Notebook on an antibody Fv against a bacterial DUF3343 domain-containing protein

The target is a DUF3343 domain-containing protein from Bacteria, possibly one domain of it: MRYGVIAFDSTHAAIHAEKRLKARCKVSMMPTPRQITASCGISIRFFPDDLGVVREELAALGSSRLYAIYGIADDGSIHPV
Starting antibody Fv, heavy and light chains, each numbered sequentially from its first residue: VH: QVQLVQSGAEVKKPGSSVKVSCKASGGSINLNIFSWVRQAPGQGLEWMGWIISYYRITNYAQKFQGRVIITADESSNTAYMELNSLKSEDTAVYYCAKEQNNDDSLFAPGFYEFKMIWGQGTMVTVSS VL: DIVLTQTPLSLPVSLGDQASISCRSSQSLLNTFGNYDLHWYLQKPGQSPKLLIYKASYRASGVPDRFSGSGSGTDFTLKISRVEAEDLGVYFCSQTFYSFRWTFGAGTKLELK

Computed backbone of the complex, before any changes:
Amino acid sequence: MRYGVIAFDSTHAAIHAEKRLKARCKVSMMPTPRQITASCGISIRFFPDDLGVVREELAALGSSRLYAIYGIADDGSIHPV
Amino acid sequence: QVQLVQSGAEVKKPGSSVKVSCKASGGSINLNIFSWVRQAPGQGLEWMGWIISYYRITNYAQKFQGRVIITADESSNTAYMELNSLKSEDTAVYYCAKEQNNDDSLFAPGFYEFKMIWGQGTMVTVSS
Amino acid sequence: DIVLTQTPLSLPVSLGDQASISCRSSQSLLNTFGNYDLHWYLQKPGQSPKLLIYKASYRASGVPDRFSGSGSGTDFTLKISRVEAEDLGVYFCSQTFYSFRWTFGAGTKLELK
Repeated sequence: MRYGVIAFDSTHAAIHAEKRLKARCKVSMMPTPRQITASCGISIRFFPDDLGVVREELAALGSSRLYAIYGIADDGSIHPV
Repeated sequence: QVQLVQSGAEVKKPGSSVKVSCKASGGSINLNIFSWVRQAPGQGLEWMGWIISYYRITNYAQKFQGRVIITADESSNTAYMELNSLKSEDTAVYYCAKEQNNDDSLFAPGFYEFKMIWGQGTMVTVSS
Repeated sequence: DIVLTQTPLSLPVSLGDQASISCRSSQSLLNTFGNYDLHWYLQKPGQSPKLLIYKASYRASGVPDRFSGSGSGTDFTLKISRVEAEDLGVYFCSQTFYSFRWTFGAGTKLELK
């Protein structure tokens, strides 16, 4: 996994998650990759080593239907993690 | 009560540019997707692009890529759409529209309501 | 781009009639989260579009319950159980499936016979 991406069902959920995560690890907002079928046009990029922190904070957000976590491989392929 | 108030009608010559403004009142624009959509006379709706200015992210429709520039000024709470190299087929009413967040807490569980607020429209006429 | 095909393009009615408008998508609009990213708008003469139905079946705030949306996959329907004069205008379906990149149907004009 070269980096991680978090996709969301809504802009509201994305902004909320970014606010929580930036207090604990380095994240950046990015356009949602075209391969991901999410109406929300923005996603969160994170470093692979922070996956544990990301999972912890997103679990506190609420329902897992609010977000989906992906890994981006070196060849650009996208995989759920 | 968020309202979007757009700049007035414009008449332009082919080859020129137009910059339409959209001022929000009753709420900040910086953390919302702010979209531009146009409608030629007697025609349907056509999405041009959007911005979320806090994160400096834009997304443009392929048809307008290279001709449209969407910006925002957070201090004046105003979004802008500039369309360059105008042609007669660019004659249309131009709308701004924003997604509205309507909760006082970002943790509001499961009750996100999709809302869109539209400006009144700006007629742009391109004629020689 | 996702193409939305609306039928009919013109729908003449009498007040009190039921009305039904179809929107067909060139691909499924079921997203990763189990929602259909298909929305319905009404544009009255001289006005901006107004959201009626979002995510195929949810009424926007303040929209009367005579409006209902249904459908799945590629086929979606807006129904008006009893048409009132204030319902006249042009109805558009729209989609936001990939990154809020909108496309719109051509519209259905609801008008008096």
Every structure and every effect on binding reported here came from a structure prediction model's judgment of the interface, and none was measured.

The first variant joined heavy N101E/Y112F with light T32I/D37M. Computed binding went up, and all four mutations were carried forward as the current lead. In CDR-L1, T32 had paired with the target's T37 through backbone and side-chain hydrogen bonds. I32 kept the backbone pairing and packed on T37, A38 and Y70, while M37 packed on S39. In CDR-H3, E101 settled on H12, and F112 kept H12 but gave up S10. Extra nonpolar surface at light 32 probably suited its neighbors, though the whole pose shifted and no single mutation can take the credit.

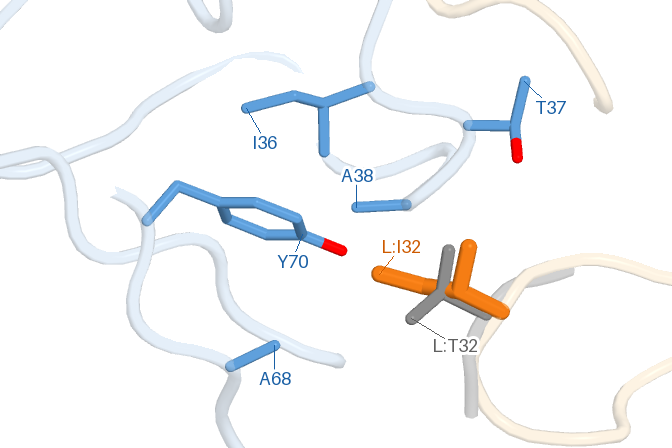
Light T32I with the target's I36, T37, A38, A68 and Y70; the old side chain is gray, the new one orange and the target blue. In every panel, a dashed line is a polar contact in that particular model; some don't hold up in repeat predictions, and the text doesn't count them.

Next, light F33Y, Y98I and S99K were tried together on that lead. Computed binding went down sharply, so the lead stayed as it was. F33, in CDR-L1, had been packing on the target's F8, D9, A38, R65, L66, Y67 and A68, while Y98 and S99 in CDR-L3 made only light contacts. The model could not place this variant reliably, so there are no new contacts to compare. One possible factor is the hydroxyl that tyrosine brings among mostly nonpolar neighbors, but the three mutations were not separated.

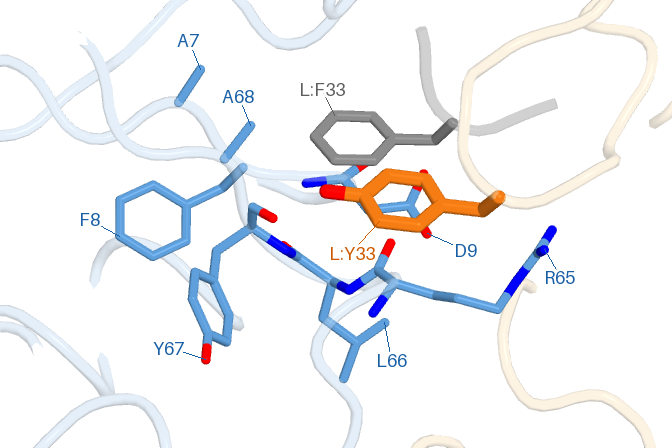
Light F33Y, laid onto the earlier design's pose, near the target's A7, F8, D9, R65, L66, Y67 and A68.

The third variant changed CDR-H3 alone, with heavy L106I/F107G/F112Y. Computed binding went down, though not drastically, and the current lead was kept. L106 had packed on the target's H12 and H16; I106 held H16 and reached L61 instead. F107 had packed on L61, which G107 only grazed. Y112 moved from H12 to L66. Glycine has no side chain to bury, so the loss at 107 may have contributed.

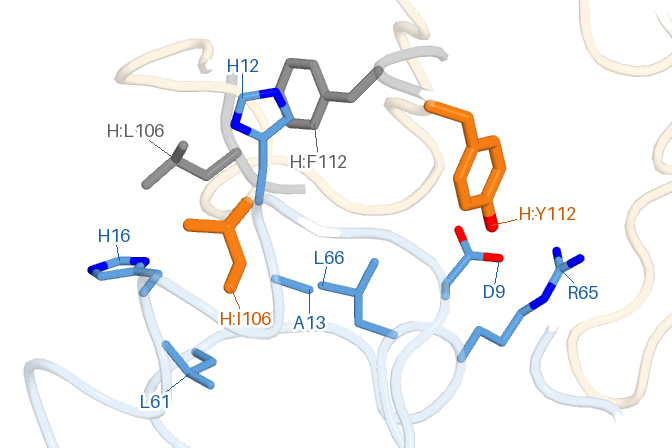
Heavy L106I and F112Y, with the target's D9, H12, A13, H16, L61, R65 and L66.

Heavy N32H was then combined with light N35R and F97L. Computed binding went up again, and this variant became the current lead. In CDR-L1, N35 had made a hydrogen bond to the target's D9, and R35 formed a salt bridge with it. In CDR-L3, L97 kept the packing on T37, although the backbone hydrogen bond from position 97 to S39 was gone. Heavy 32 had no steady target contact before or after. Opposite charges at light 35 and D9 offer a plausible reason for the gain, but the three mutations came as a set.

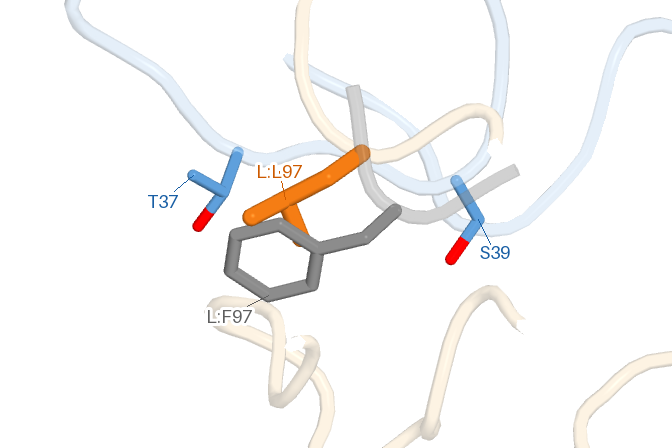
Light F97L beside the target's T37 and S39.

With light F33L/Y98N/S99T/R101L, computed binding went down sharply and the lead did not change. L33 still packed on the target's F8, D9 and Y67 but lost A7, A38, L66 and A68. N98 lost the packing that Y98 had made on T37. T99 gained contacts with S39 and G41, and L101 made none, where R101 had sat near the like-charged R34. The smaller side chain at 33 probably covered less of the target, with the loss at 98 adding to it.

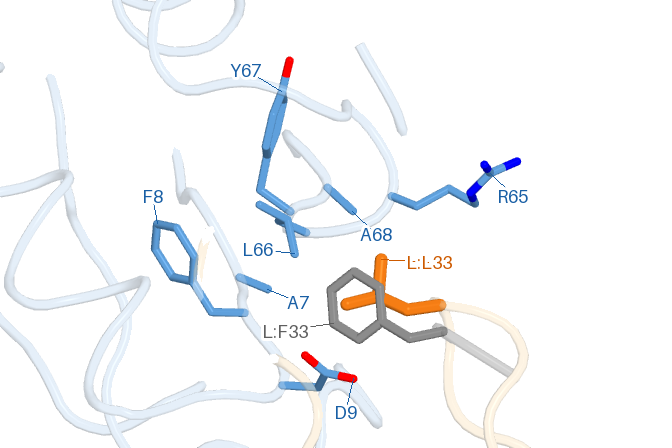
Light F33L among the target's A7, F8, D9, R65, L66, Y67 and A68.

The sixth variant carried heavy Y55W/P109Q and light R35T. Again computed binding went down sharply, and the lead was retained. Y55, in CDR-H2, had packed on the target's I15, E18 and M29 and hydrogen-bonded to E18. W55 kept the packing and added I42, but not the hydrogen bond. T35 could not replace the salt bridge to D9. Heavy 109 touched nothing steadily in either design. Two polar links to acidic target residues vanished together, which may explain the drop better than any lack of packing.

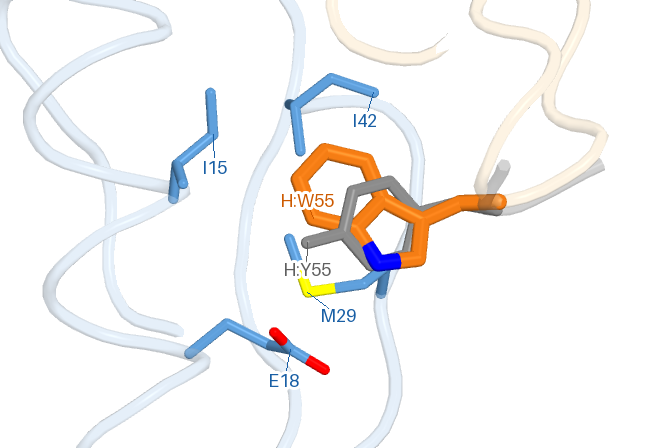
Heavy Y55W with the target's I15, E18, M29 and I42.

Heavy I57W came next, together with light F33R and Y98T. Computed binding went down sharply, leaving the lead in place. In the lead, I57 of CDR-H2 packed on the target's M29, M30 and P31, F33 on its broad, mostly nonpolar patch, and Y98 on T37. No trustworthy placement emerged for the variant, so its contacts cannot be read. A charged arginine probably fits poorly where phenylalanine had packed, but tryptophan's bulk at heavy 57 could matter as well.

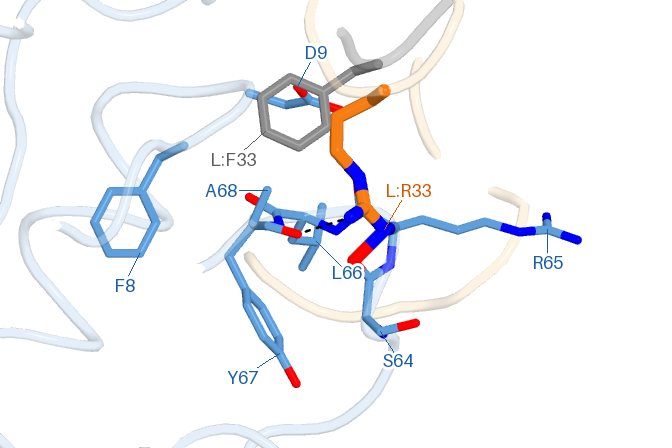
Light F33R near the target's F8, D9, S64, R65, L66, Y67 and A68.

Another variant brought together heavy F112P and light N31L/F33G/Y98F. Computed binding went down sharply, and nothing was carried forward. G33 lost all of the phenylalanine's packing, leaving backbone hydrogen bonds to the target's D9 and R65. L31 packed on S39 but lost both the side-chain hydrogen bond there and the packing on T37. F98 still packed on T37. Light I32 turned toward A7 and F8, its backbone now paired with A38 rather than T37. The missing aromatic ring at 33 is a likely contributor.

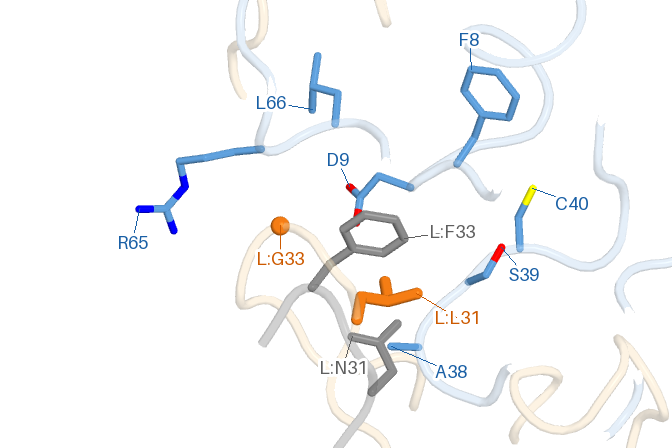
Light F33G and N31L, with the target's F8, D9, A38, S39, C40, R65 and L66.

Heavy I57L/E99Q was tested with light I32V/R101E. Computed binding held about level, so the current lead was not replaced. L57 packed on the same target residues as I57: M29, M30 and P31. V32 kept its backbone bonds and packing with T37 but let go of A38 and Y70. E101 formed a salt bridge with R34, where R101 had placed a like charge. Q99 grazed T11 just as E99 had. A better charge match at 101 may have offset the smaller side chain at 32, though this variant cannot show it.

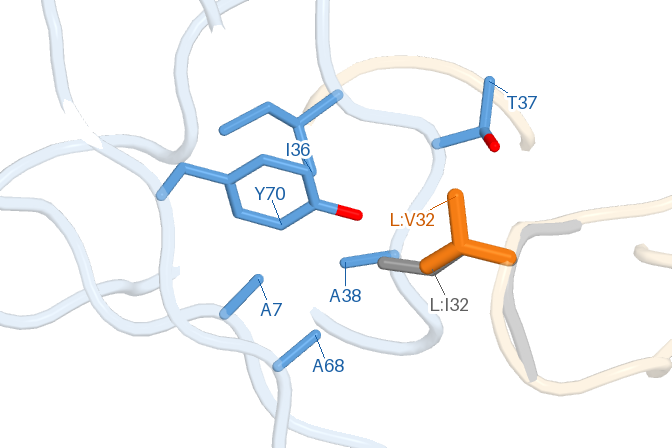
Light I32V beside the target's A7, I36, T37, A38, A68 and Y70.

In the tenth variant, heavy S105G accompanied light K55E/S99P/R101I. Computed binding went down sharply and the lead stood. P99 packed on the target's C40 and G41, and the unchanged F100 gained P31 and T32, so the contacts do not explain so large a fall. I101 touched nothing steadily, and heavy 105 had no steady contact in either design. K55, in CDR-L2, had lightly touched D9 and S39, and E55 lost both. Putting a negative charge near D9 may have hurt, but that remains a guess.

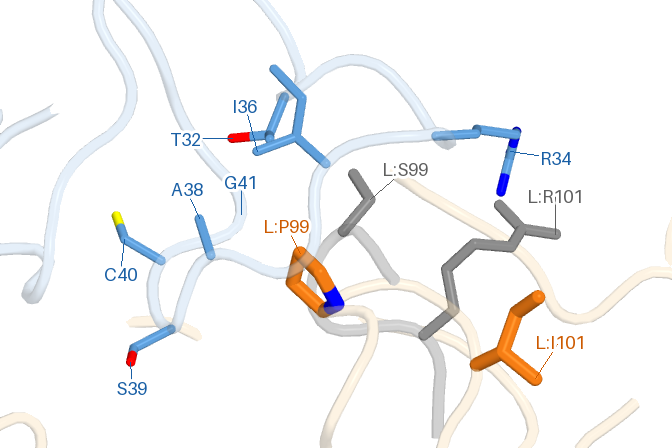
Light S99P and R101I, with the target's T32, R34, I36, A38, S39, C40 and G41.

Heavy L31V/Y55N and light R35K/L97V followed as one variant. Computed binding went down sharply, and the lead was unchanged. N55 merely grazed the target's M29, losing the packing on I15 and E18 and the hydrogen bond to E18. V31, in CDR-H1, and V97 also dropped to light contact, with I15 and T37 respectively. K35 did keep the salt bridge with D9. The likeliest reason is the reduced side-chain bulk at several positions, with tyrosine to asparagine the biggest cut.

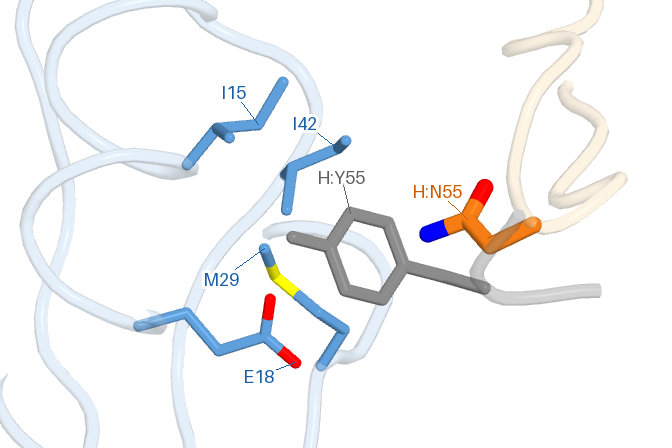
Heavy Y55N near the target's I15, E18, M29 and I42.

A variant with heavy I57T and light L97K/Y98D was modelled next. Computed binding went down sharply, and the lead remained. T57 lost all steady contact with the target's M29, M30 and P31. K97 still packed on T37, while D98 exchanged its packing there for a salt bridge with R34. Heavy Y55 also lost I15. Threonine is more polar than isoleucine and probably suited that nonpolar patch less; the new salt bridge did not make up the difference.

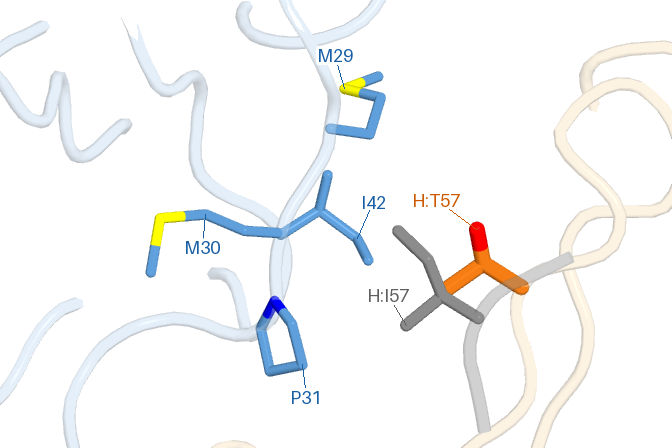
Heavy I57T with the target's M29, M30, P31 and I42.

Heavy I52T/E99Q was paired with light N31E. Computed binding went down sharply, and the lead was kept. E31 still packed on the target's T37 but lost the hydrogen bond to S39 and lay close to D9, another negative charge. T52, in CDR-H2, still packed on I42, while Q99 lost its light touch on T11. Light F33 lost A7 and A38. Repulsion between E31 and D9 is a reasonable suspect, though the smaller, more polar T52 cannot be excluded.

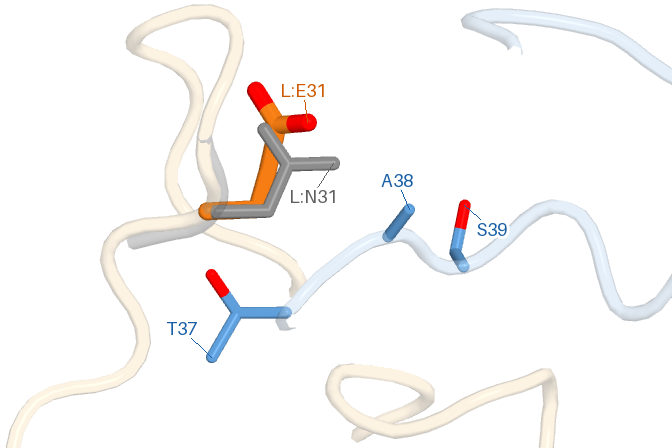
Light N31E beside the target's T37, A38 and S39.

Heavy L31I/Y55R/I57V and light R101K made up the fourteenth variant. Computed binding went down, less steeply than in the previous one, and the lead held. R55 replaced the hydrogen bond to the target's E18 with a salt bridge but also sat near the positive K22, and it lost I15. V57 kept M29 and P31 but not M30. I31 still packed on I15, and K101 had no steady contact. Repulsion from K22 may have offset the attraction to E18.

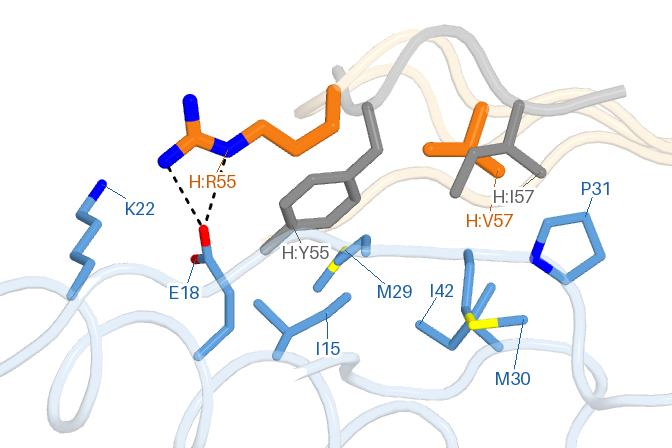
Heavy Y55R and I57V, with the target's I15, E18, K22, M29, M30, P31 and I42.

The following variant combined heavy E99R/F112Y with light R35N. Computed binding went down plainly, and the lead was not replaced. R99 packed on the target's C40 instead of grazing T11, and Y112 packed on S10, which F112 had only brushed. N35 kept a hydrogen bond to D9 but not the salt bridge. Losing that charge pairing could account for some of the fall, since contacts elsewhere mostly grew.

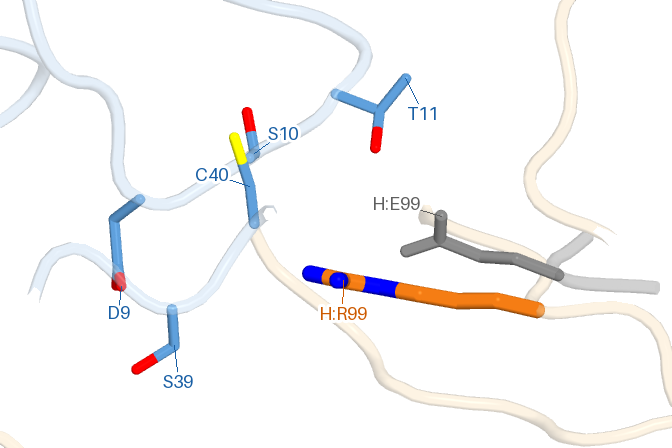
Heavy E99R with the target's D9, S10, T11, S39 and C40.

Heavy L106F and light N31K/R35L/S99Q were then introduced together. Computed binding went down sharply, and the lead was retained. L106 had packed on the target's H12, N31 on T37 with a hydrogen bond to S39, and R35 had bridged to D9. The prediction gave no dependable arrangement for the variant, so the new side chains' contacts are unknown. Leucine at light 35 cannot form a salt bridge with D9, which may be part of the reason.

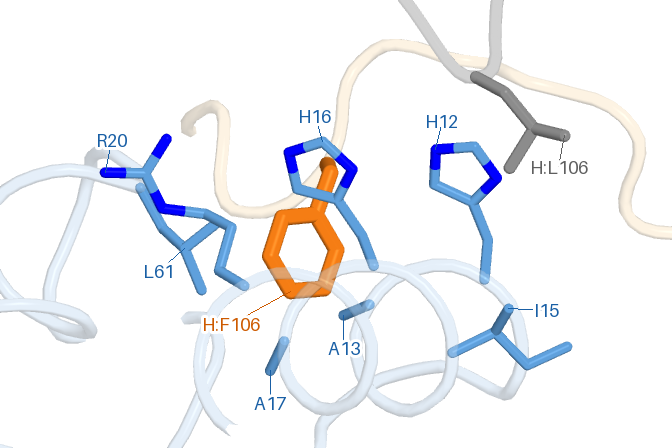
Heavy L106F, laid onto the earlier design's pose, near the target's H12, A13, I15, H16, A17, R20 and L61.

The last variant held heavy S105N and light L30H/I32R/F33G. Computed binding went down sharply, and the lead stayed as it was. The pose shifted. R32 formed a salt bridge with the target's D9 and packed on Y67 and A68, but its backbone pairing with T37 was lost, as was the salt bridge from R35 to D9. G33 merely grazed D9, R65 and L66. H30 lost a light touch on T37, and heavy 105 had no steady contact throughout. One salt bridge had in effect replaced another, while the packing of F33 was gone.

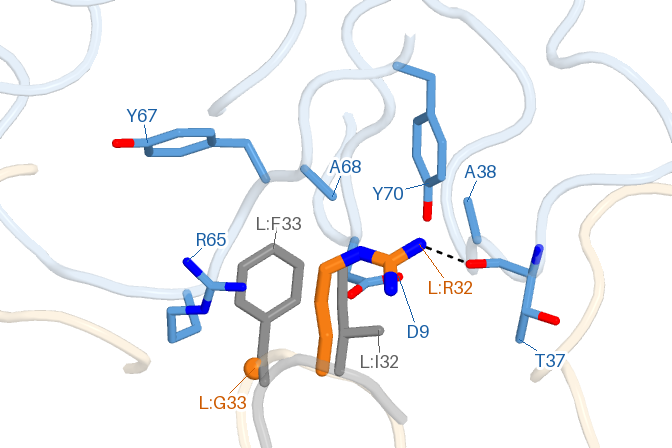
Light I32R and F33G with the target's D9, T37, A38, R65, Y67, A68 and Y70, the old binder laid onto the new pose.

The best design overall was therefore the fourth variant, which carries heavy N32H/N101E/Y112F and light T32I/N35R/D37M/F97L. Its computed binding is far above that of the starting antibody.

Final design, heavy and light chains: VH: QVQLVQSGAEVKKPGSSVKVSCKASGGSINLHIFSWVRQAPGQGLEWMGWIISYYRITNYAQKFQGRVIITADESSNTAYMELNSLKSEDTAVYYCAKEQENDDSLFAPGFFEFKMIWGQGTMVTVSS VL: DIVLTQTPLSLPVSLGDQASISCRSSQSLLNIFGRYMLHWYLQKPGQSPKLLIYKASYRASGVPDRFSGSGSGTDFTLKISRVEAEDLGVYFCSQTLYSFRWTFGAGTKLELK

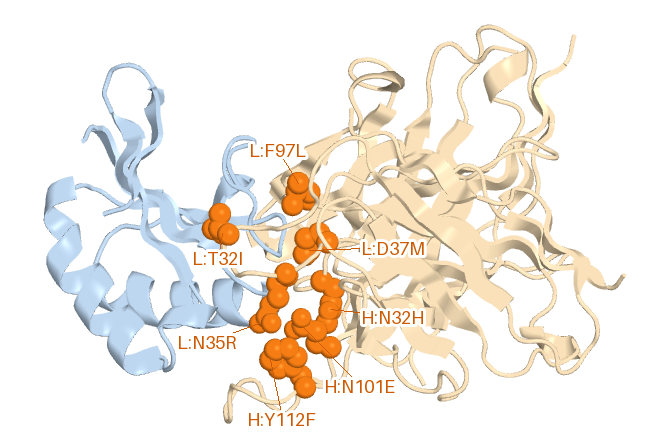
The whole final complex, with the target pale blue, the binder pale orange and the side chains that differ from the start shown as orange spheres.

Taken together, the predictions favor a binder that meets this target with nonpolar side chains and a few well-placed polar ones. Light 33 appears to need phenylalanine, which packs widely between A7 and A68; every variant with tyrosine, leucine, arginine or glycine there fell sharply, though always alongside other mutations. Heavy 55 favors tyrosine, which joins packing on I15 and M29 to a hydrogen bond with E18. Tryptophan, asparagine and arginine each came with a loss. Heavy 57 wants a nonpolar side chain of middling size against M29, M30 and P31: leucine held level in its mixture, while threonine lost the contact. Heavy 31, 50 and 52 add support at I15, G41 and I42.

Light 35 favors a positive charge facing D9. Lysine kept that salt bridge too, but in a variant too mixed to judge it. Near D9, added negative charge at light 31 or 55 looks unwise. Light 32 suits isoleucine, perhaps valine, with its backbone paired to T37, and leucine at 97 and tyrosine at 98 pack on T37 as well. Light 101 is less settled: arginine sits near the like-charged R34, and glutamate made a salt bridge there without an overall gain. What to avoid, on these predictions, is trimming the large side chains at light 33 and heavy 55, or trading their packing for a new charge.